The target was the lactoferrin binding protein of Campylobacter.

Target sequence: MKKSLLFVALCAFAGQLAAAEMPAACEEYKKVSYDFIDSMAKQAQAQGKKDFDVAATKKEFEADYASIKKMSKEEQESTCNQGIAEVKELENMLKMMGSIK

Starting antibody Fv, numbered sequentially along each chain: VH: QVQLQESGPGLVKPSETLSLTCTVSGYSNISRYAWGWIRQPPGKGLEWIGSILFNVIESYNPSLKTRVTISVDTSKNQFSLKLSSVTAADTAVYYCARQRLVFSSDERSFSLIPEIWGQGTMVTVSS VL: QSALTQPPSASGSPGQSVTISCTGTSSDVGRMNFISWYQQHPGKAPKLMIYEVSKRASGVPDRFSGSKSGNTASLTVSGLQAEDEADYYCSSGTNSFDSVFGGGTKLTVL

The predicted pose of the binder on its target:
């Protein structure tokens, strides 16, 4: 009984801590960014360019993403939404130039 | 603290290939940005030669496109310019640059802006 | 073909303001928000001063300003100083990574 009451209180407190995680927009930003990096790697390979460094490019994205984690929730959401829009504009630019397969 | 330094022969004979290298220091992932070459004939203005974005997307000045190649060597953190079949008109100071890619979603437009320049290297085409 | 026209020279006395123009077509300037300005001292590489019409690059004093009206972009240097004596180039972006530079303006400080 006492363990059950303590567990319920911990679950409620844990729920508040879980609500402090990254906004959904930032998970989307990470996904579209990784997909774009992989798309560029495939395009480099198709052009016979074998020195596009996928791992290093993703590592630098993770450093930028870590800096976003230090922002307020509102700043995180705004920054990640802007990042999504920028990746989509870059993809649209590449389609316009005929570079994405 | 990104720094760019051009290197290569200062004298090239007509009809030969001009070959320059830009060494990038203070940054490790050359494949993440846009990199370009701009030249300036003595006493004249600036002329964009070409750019390479993410080591994948290449764009060249239409007046030079048949003679120019830009390439990247990630292992040396360098990018290069080759300009074939040179004439005296190719005598210039050659600059390498890091370019920032900027967008406008409302206008569906973009540009590359040379924001960090190397010191420049003079190349003379003479017999 | 697209071309950016700058006056070949401009001059002003210390403390005055000078404006350098950059004129093109509606596609090169009028509808283009990717207008940049570069300063070049003799024997030195160009330095980015203004981008996106009016935004100052890092470390550029606020006495350098950019604007656009119709098909003409302008760089204004206020509070003119001897060190501002240099060549100034405008540039315009395009949708295909092509960049177009103006012919340059030699600014003399009297």
């Amino acid at each position: 009984m006492k363990k059950s009451l303590l567990f319920v209180a911990l679950c409620a407190f844990a729920g508040q801590l879980a609500a402090a995680e990254m906004p959904a927009a930032c998970e989307e930003y990470k996904k579209v960014s990784y997909d774009f990096i992989d798309s560029m790697a495939k395009q480099a390979q198709a052009q016979g360019k074998k020195d596009f460094d996928v791992a290093a490019t993703k590592k630098e994205f993770e450093a930028d993403y870590a800096s976003i984690k230090k922002m307020s929730k509102e700043e995180q959401e705004s920054t990640c939404n802007q990042g999504i829009a920028e990746v989509k504009e870059l993809e649209n630019m590449l389609k316009m130039m005929g570079s994405i397969k | 603290q990104v720094q760019l330094q051009e290197s290569g022969p200062g004298l090239v004979k007509p009809s030969e290939t001009l070959s320059l290298t830009c060494t990038v220091s203070g940054y490790s992932n050359i494949s993440r940005y846009a990199w370009g070459w701009i030249r300036q004939p003595p006493g004249k203005g600036l002329e964009w030669i070409g750019s390479i974005l993410f080591n994948v997307i290449e764009s060249y000045n239409p007046s030079l496109k048949t003679r120019v190649t830009i390439s990247v060597d990630t292992s040396k953190n360098q990018f290069s310019l080759k300009l074939s079949s040179v004439t005296a008109a190719d005598t210039a100071v050659y600059y390498c640059a890091r370019q920032r890619l900027v967008f406008s979603s409302d206008e569906r437009s973009f540009s590359l802006i040379p924001e960090i320049w190397g010191q420049g290297t003079m190349v003379t085409v003479s017999s | 073909q697209s071309a950016l026209t700058q006056p070949p020279s401009a001059s002003g006395s210390p403390g005055q303001s000078v404006t350098i123009s950059c004129t093109g077509t509606s596609s090169d300037v009028g509808r283009m928000n990717f207008i940049s300005w570069y300063q070049q001292h003799p024997g030195k590489a160009p330095k980015l001063m203004i981008y996106e019409v009016s935004k100052r690059a890092s470390g550029v004093p606020d006495r350098f300003s950019g604007s656009k009206s119709g098909n003409t972009a302008s760089l204004t240097v206020s509070g003119l100083q001897a060190e501002d004596e240099a060549d100034y180039y405008c540039s315009s972006g395009t949708n295909s990574f092509d960049s177009v530079f103006g012919g340059g303006t030699k600014l003399t400080v009297l």

All structures and binding outcomes described here were predictions drawn from computed models of the interface, and none was measured.

In the first step, heavy N29G+I57T, predicted binding stayed about where it was. The changes removed an amide side chain from CDR-H1 and put a smaller, polar residue in place of a hydrophobic one in CDR-H2. Neither the starting antibody nor the variant could be placed on the target with confidence, so no contacts explained the result. The starting sequence remained the working design.

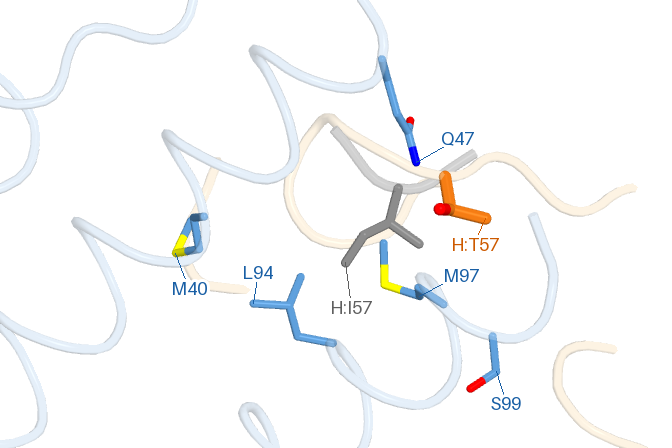
Heavy I57T is shown near target M40, Q47, L94 and M97, with the old side chain in gray, the new one in orange and target residues in blue. Throughout, dashed lines are the polar contacts of just the one model drawn; the text counts only contacts that most of the models share.

Heavy V56L+S105G was predicted to bind roughly on par with the working design. Leucine lengthened an aliphatic side chain in CDR-H2, and glycine would be expected to give CDR-H3 more backbone freedom. The binding mode was still uncertain, and neither change was kept.

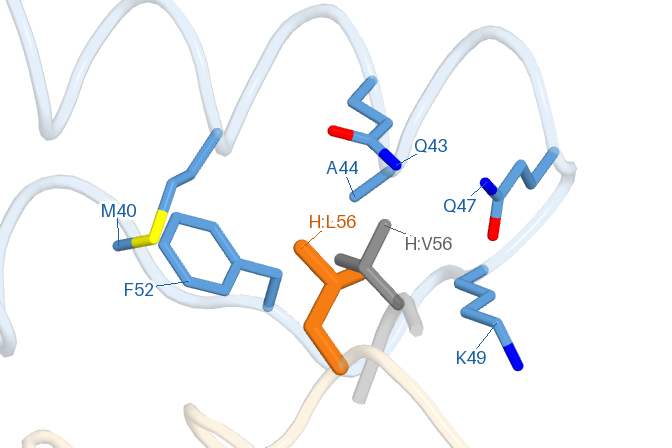
Heavy V56L is shown with target M40, Q43, A44, Q47, K49 and F52.

Given heavy V56T+L101V, the model expected essentially unaltered binding. Threonine preserved the branched shape of valine while adding a hydroxyl, and valine shortened a hydrophobic side chain in CDR-H3. There was again no reliable complex in which to interpret the changes, and both were set aside.

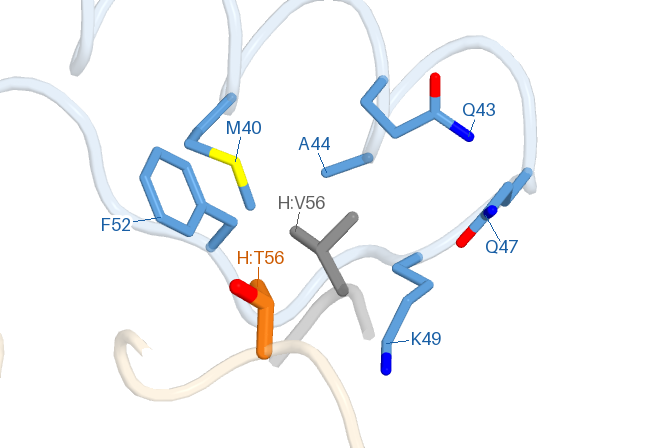
Heavy V56T is shown among target M40, Q43, A44, Q47, K49 and F52.

For heavy I57T alone, predicted affinity was similar to that of the working design. Separated from heavy N29G, the threonine still left the antibody without a well-defined position on the target, which suggested that the glycine had not been masking a benefit.

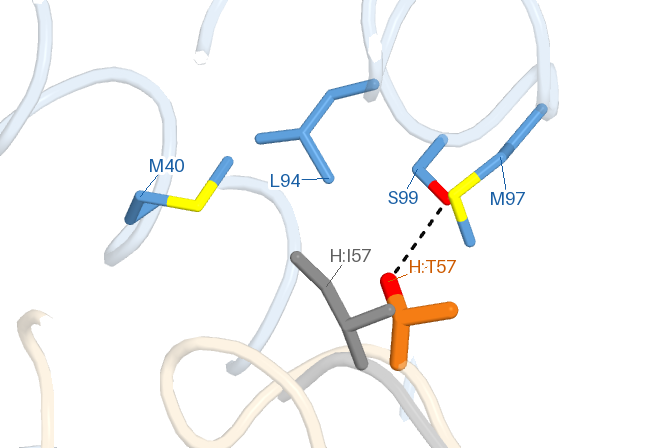
Heavy I57T is shown beside target M40, L94, M97 and S99.

With heavy S31T, computed binding stayed put. This conservative change in CDR-H1 kept the hydroxyl and added a methyl group. The complex was too uncertain for contacts to be assigned to either residue, and the starting sequence was retained.

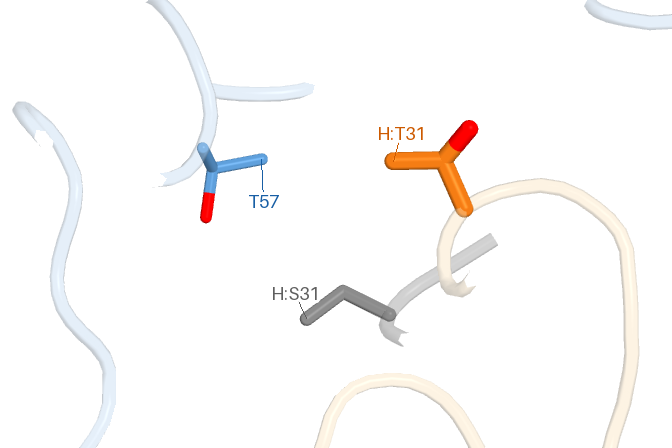
Heavy S31T is shown near target T57, with the old binder superimposed on the new pose.

Heavy N29M+L101P was predicted to bind more tightly than the working design and replaced it. The antibody now adopted an interpretable position, in which heavy P101 in CDR-H3 rested against target M93, while heavy M29 in CDR-H1 made no consistent contact. Proline offers a nonpolar ring suited to methionine and also restricts the backbone, so it may have held the loop in a useful shape that neither leucine nor valine favored. Because the changes came together, however, the gain could not be assigned to proline alone.

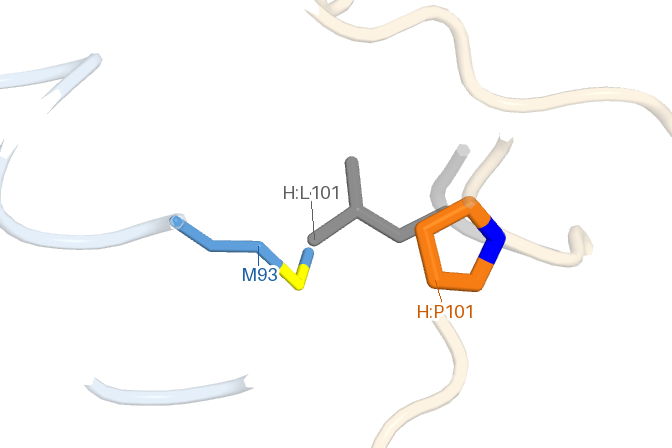
Heavy L101P is shown with target M93, with the old binder overlaid on the new pose.

Given heavy V56M+E58Y, the model expected greatly diminished binding. In the working design, heavy V56 fitted against target Q43, A44 and F52, and heavy E58 formed a salt bridge with target K49. With both CDR-H2 residues replaced, the antibody could no longer be placed reliably. Tyrosine could not supply the negative charge, and the longer methionine may have fitted poorly where compact valine had sat. Either change could have been responsible, and both were discarded.

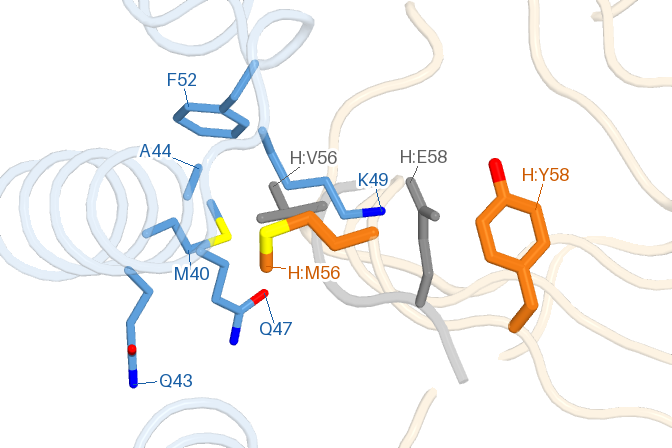
Heavy V56M+E58Y is shown with target M40, Q43, A44, Q47, K49 and F52.

For heavy A34F, predicted affinity was higher, and the change entered the working design. Alanine at this CDR-H1 position had made no stable contact, whereas the phenylalanine ring reached target M93, a pairing that suits the polarizable sulfur of methionine. The antibody also shifted. Heavy I30 met target T57, heavy R32 formed a salt bridge with target E86, and heavy F54 left target L90 and M93 and gained target F52. Heavy L53 likewise lost target M93. The benefit belonged to a single change, but it probably arose from this wider rearrangement as well as from the new ring's own contact.

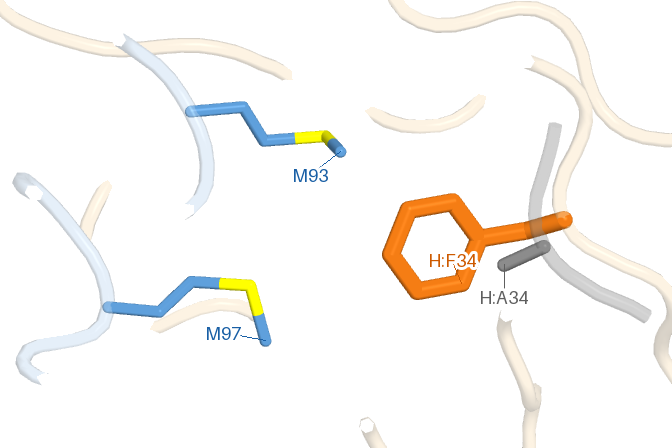
Heavy A34F is shown beside target M93 and M97.

With heavy I30E+F103P, predicted binding went down. Heavy I30 in CDR-H1 had lain against target A56, T57 and E60, but glutamate kept only the contact with E60, a residue of like charge. In CDR-H3, heavy F103 had touched target E89 and M93, and proline kept only E89. Lost nonpolar packing at either site, charge repulsion or an altered loop shape could each have contributed. The pair was not carried forward.

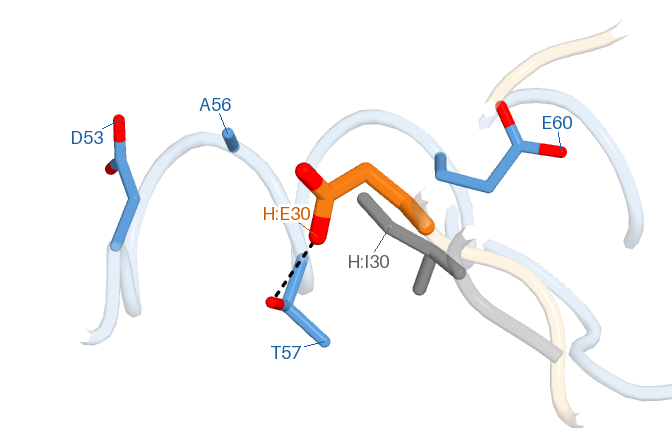
Heavy I30E is shown with target D53, A56, T57 and E60.

Heavy I30K was predicted to bind more loosely than the working design and was also dropped. Although lysine was opposite in charge to target E60, it only grazed that residue and gave up the packing against target A56 and T57. Elsewhere, heavy E58 gained packing against target K49, while heavy F54 lost target F36. Since variants of either charge fared poorly, the branched nonpolar surface of isoleucine seemed to matter more than electrostatics in this arrangement of the complex.

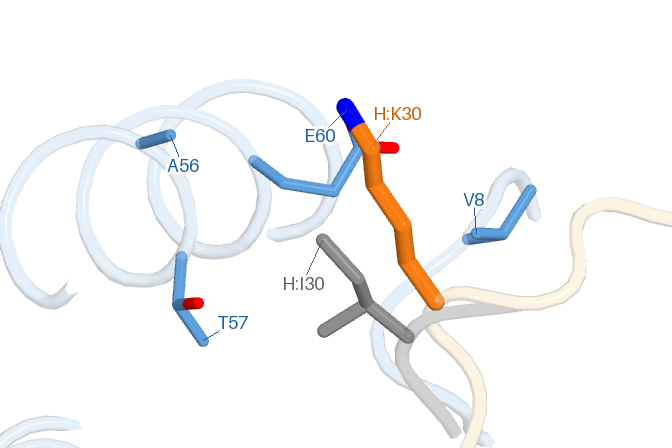
Heavy I30K is shown with target V8, A56, T57 and E60.

Given heavy M29N+S31H, the model expected greatly improved binding, and both changes were adopted. Neither of the old residues had engaged the target consistently. The restored heavy N29 now lay against target D64 and hydrogen-bonded to it, and heavy H31 formed a hydrogen bond with target E60. The antibody shifted again, so that heavy Y27 hydrogen-bonded to target D64 and packed against both D64 and T79. In exchange, heavy I30 lost target T57 and E60, and heavy R32 lost target L90.

Amide, imidazole and phenol groups can all donate hydrogen bonds to carboxylates, which plausibly explained the fit of CDR-H1 to this acidic helical stretch, although the shares of the two changes could not be separated. Asparagine had also occupied heavy position 29 in the starting antibody, so any value it had appeared to depend on the surrounding changes.

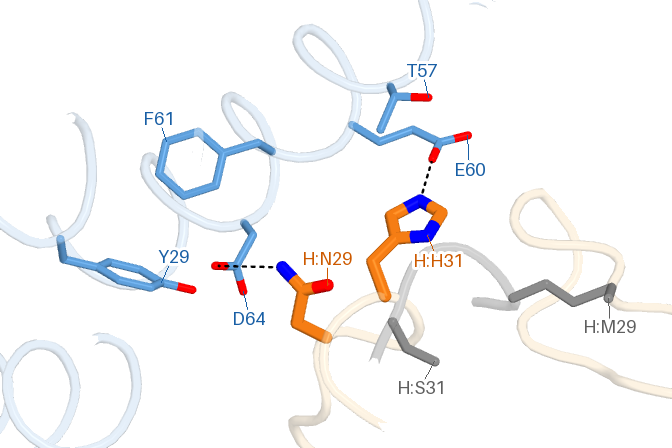
Heavy M29N+S31H is shown with target Y29, T57, E60, F61 and D64.

For heavy F54L, predicted affinity was similar to that of the working design. The CDR-H2 phenylalanine had contacted target F36, M40, F52 and T57, of which the smaller leucine retained M40 and F52, while heavy H31 gained packing against target E60. An aliphatic side chain thus seemed adequate for this largely hydrophobic patch, but it offered no clear advantage, and phenylalanine was kept.

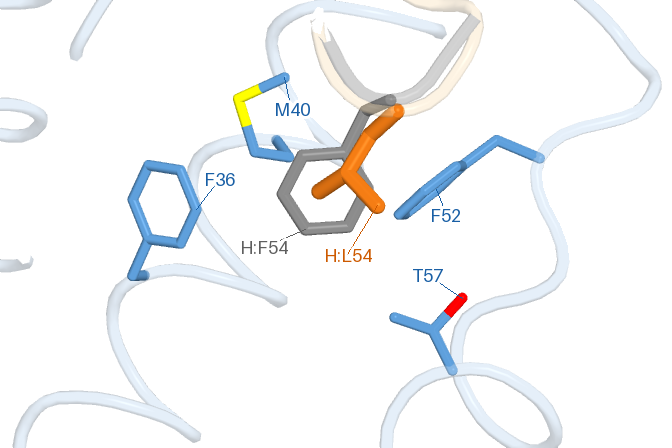
Heavy F54L is shown among target F36, M40, F52 and T57.

With heavy L53V+F103I, computed binding fell sharply. Shortening heavy L53 in CDR-H2 removed its contact with target M40, and isoleucine at heavy position 103 kept target E89, M93 and M96 but lost N92. The antibody moved as well: heavy P101 gained target M93, but heavy Y27 lost its hydrogen bond to target D64 and its packing against D64 and T79. The size of the loss may therefore have reflected disruption at CDR-H1, away from the changes themselves. Neither change was tested alone, and both were rejected.

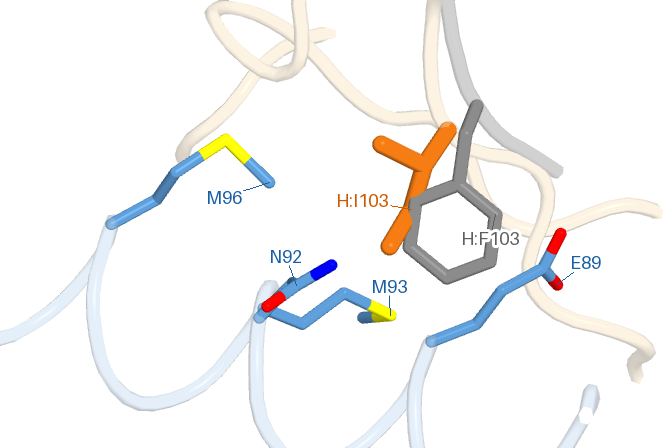
Heavy F103I is shown with target E89, N92, M93 and M96, with the old binder superimposed on the new pose.

Heavy Y33H+R108E was predicted to bind about as well as the working design. Histidine in CDR-H1 still lay against target E86 but lacked the hydrogen bond that tyrosine had made to it. Heavy position 108 in CDR-H3 only brushed target M96 as either arginine or glutamate, which probably explained why a charge reversal was tolerated there. The working design was left unchanged.

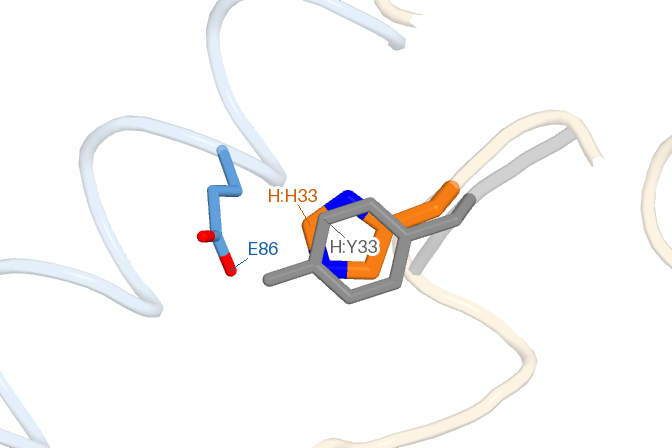
Heavy Y33H is shown beside target E86.

Given heavy Y33H+F54L, the model expected largely unaltered binding, and the pair was not adopted. Histidine again kept contact with target E86 without the hydrogen bond, and leucine again held target M40 and F52 while losing F36 and T57. These losses carried no evident cost even in combination, which suggested that the retained packing was sufficient at both sites.

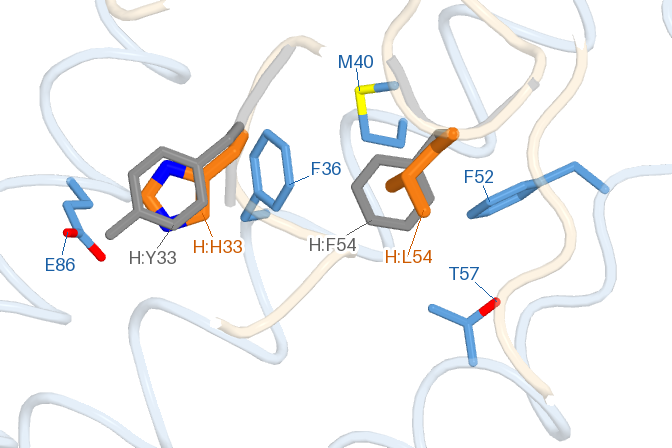
Heavy Y33H+F54L is shown with target F36, M40, F52, T57 and E86.

The best design overall was the one obtained with heavy M29N+S31H. Because heavy position 29 had returned to asparagine, it differed from the start only by heavy S31H+A34F+L101P, with the light chain unchanged. It was predicted to bind far better than the starting antibody, although confidence in its modelled interface was only moderate.

Final sequence: VH: QVQLQESGPGLVKPSETLSLTCTVSGYSNIHRYFWGWIRQPPGKGLEWIGSILFNVIESYNPSLKTRVTISVDTSKNQFSLKLSSVTAADTAVYYCARQRPVFSSDERSFSLIPEIWGQGTMVTVSS VL: QSALTQPPSASGSPGQSVTISCTGTSSDVGRMNFISWYQQHPGKAPKLMIYEVSKRASGVPDRFSGSKSGNTASLTVSGLQAEDEADYYCSSGTNSFDSVFGGGTKLTVL

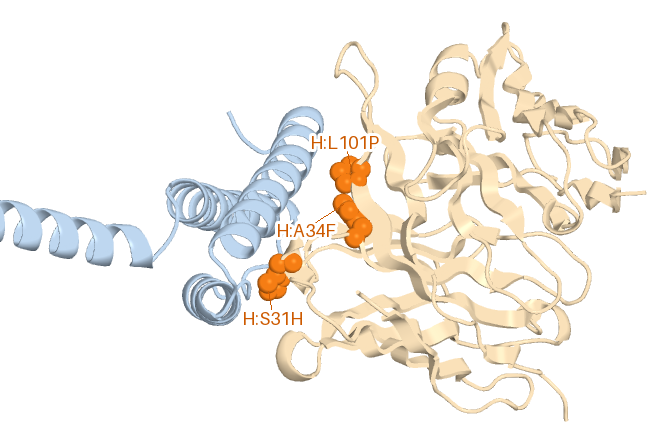
The whole final complex is shown with the target in pale blue, the binder in pale orange and the side chains that differ from the start as orange spheres.

Taken together, the predictions favored a binder that met the target's acidic residues with hydrogen-bond donors and positive charges. Heavy Y27 and N29 served target D64, heavy H31 and the framework residue heavy T74 served target E60, and heavy R32 and R100 formed salt bridges with target E86 and E89, respectively. Target K49 was matched by the acidic heavy E58. The methionine-rich surfaces favored nonpolar partners: an aromatic ring at heavy position 34 against target L90 and M93, proline at heavy position 101 against target E89 and L90, and heavy F103, heavy F110 and light F97 along target M93, M96 and M97. Heavy L53, F54, V56 and I57 covered the patch around target M40. Several of these roles rested on modelled contacts alone, since the positions were never varied.

The predictions tolerated leucine at heavy position 54, histidine at heavy position 33 and, alongside that histidine, glutamate at heavy position 108. They disfavored charge at heavy position 30, at least while that residue lay against the target. They also disfavored the paired changes that enlarged heavy V56 while removing the charge of heavy E58, or that replaced the ring of heavy F103 while altering heavy I30 or L53, even when the replacements remained hydrophobic.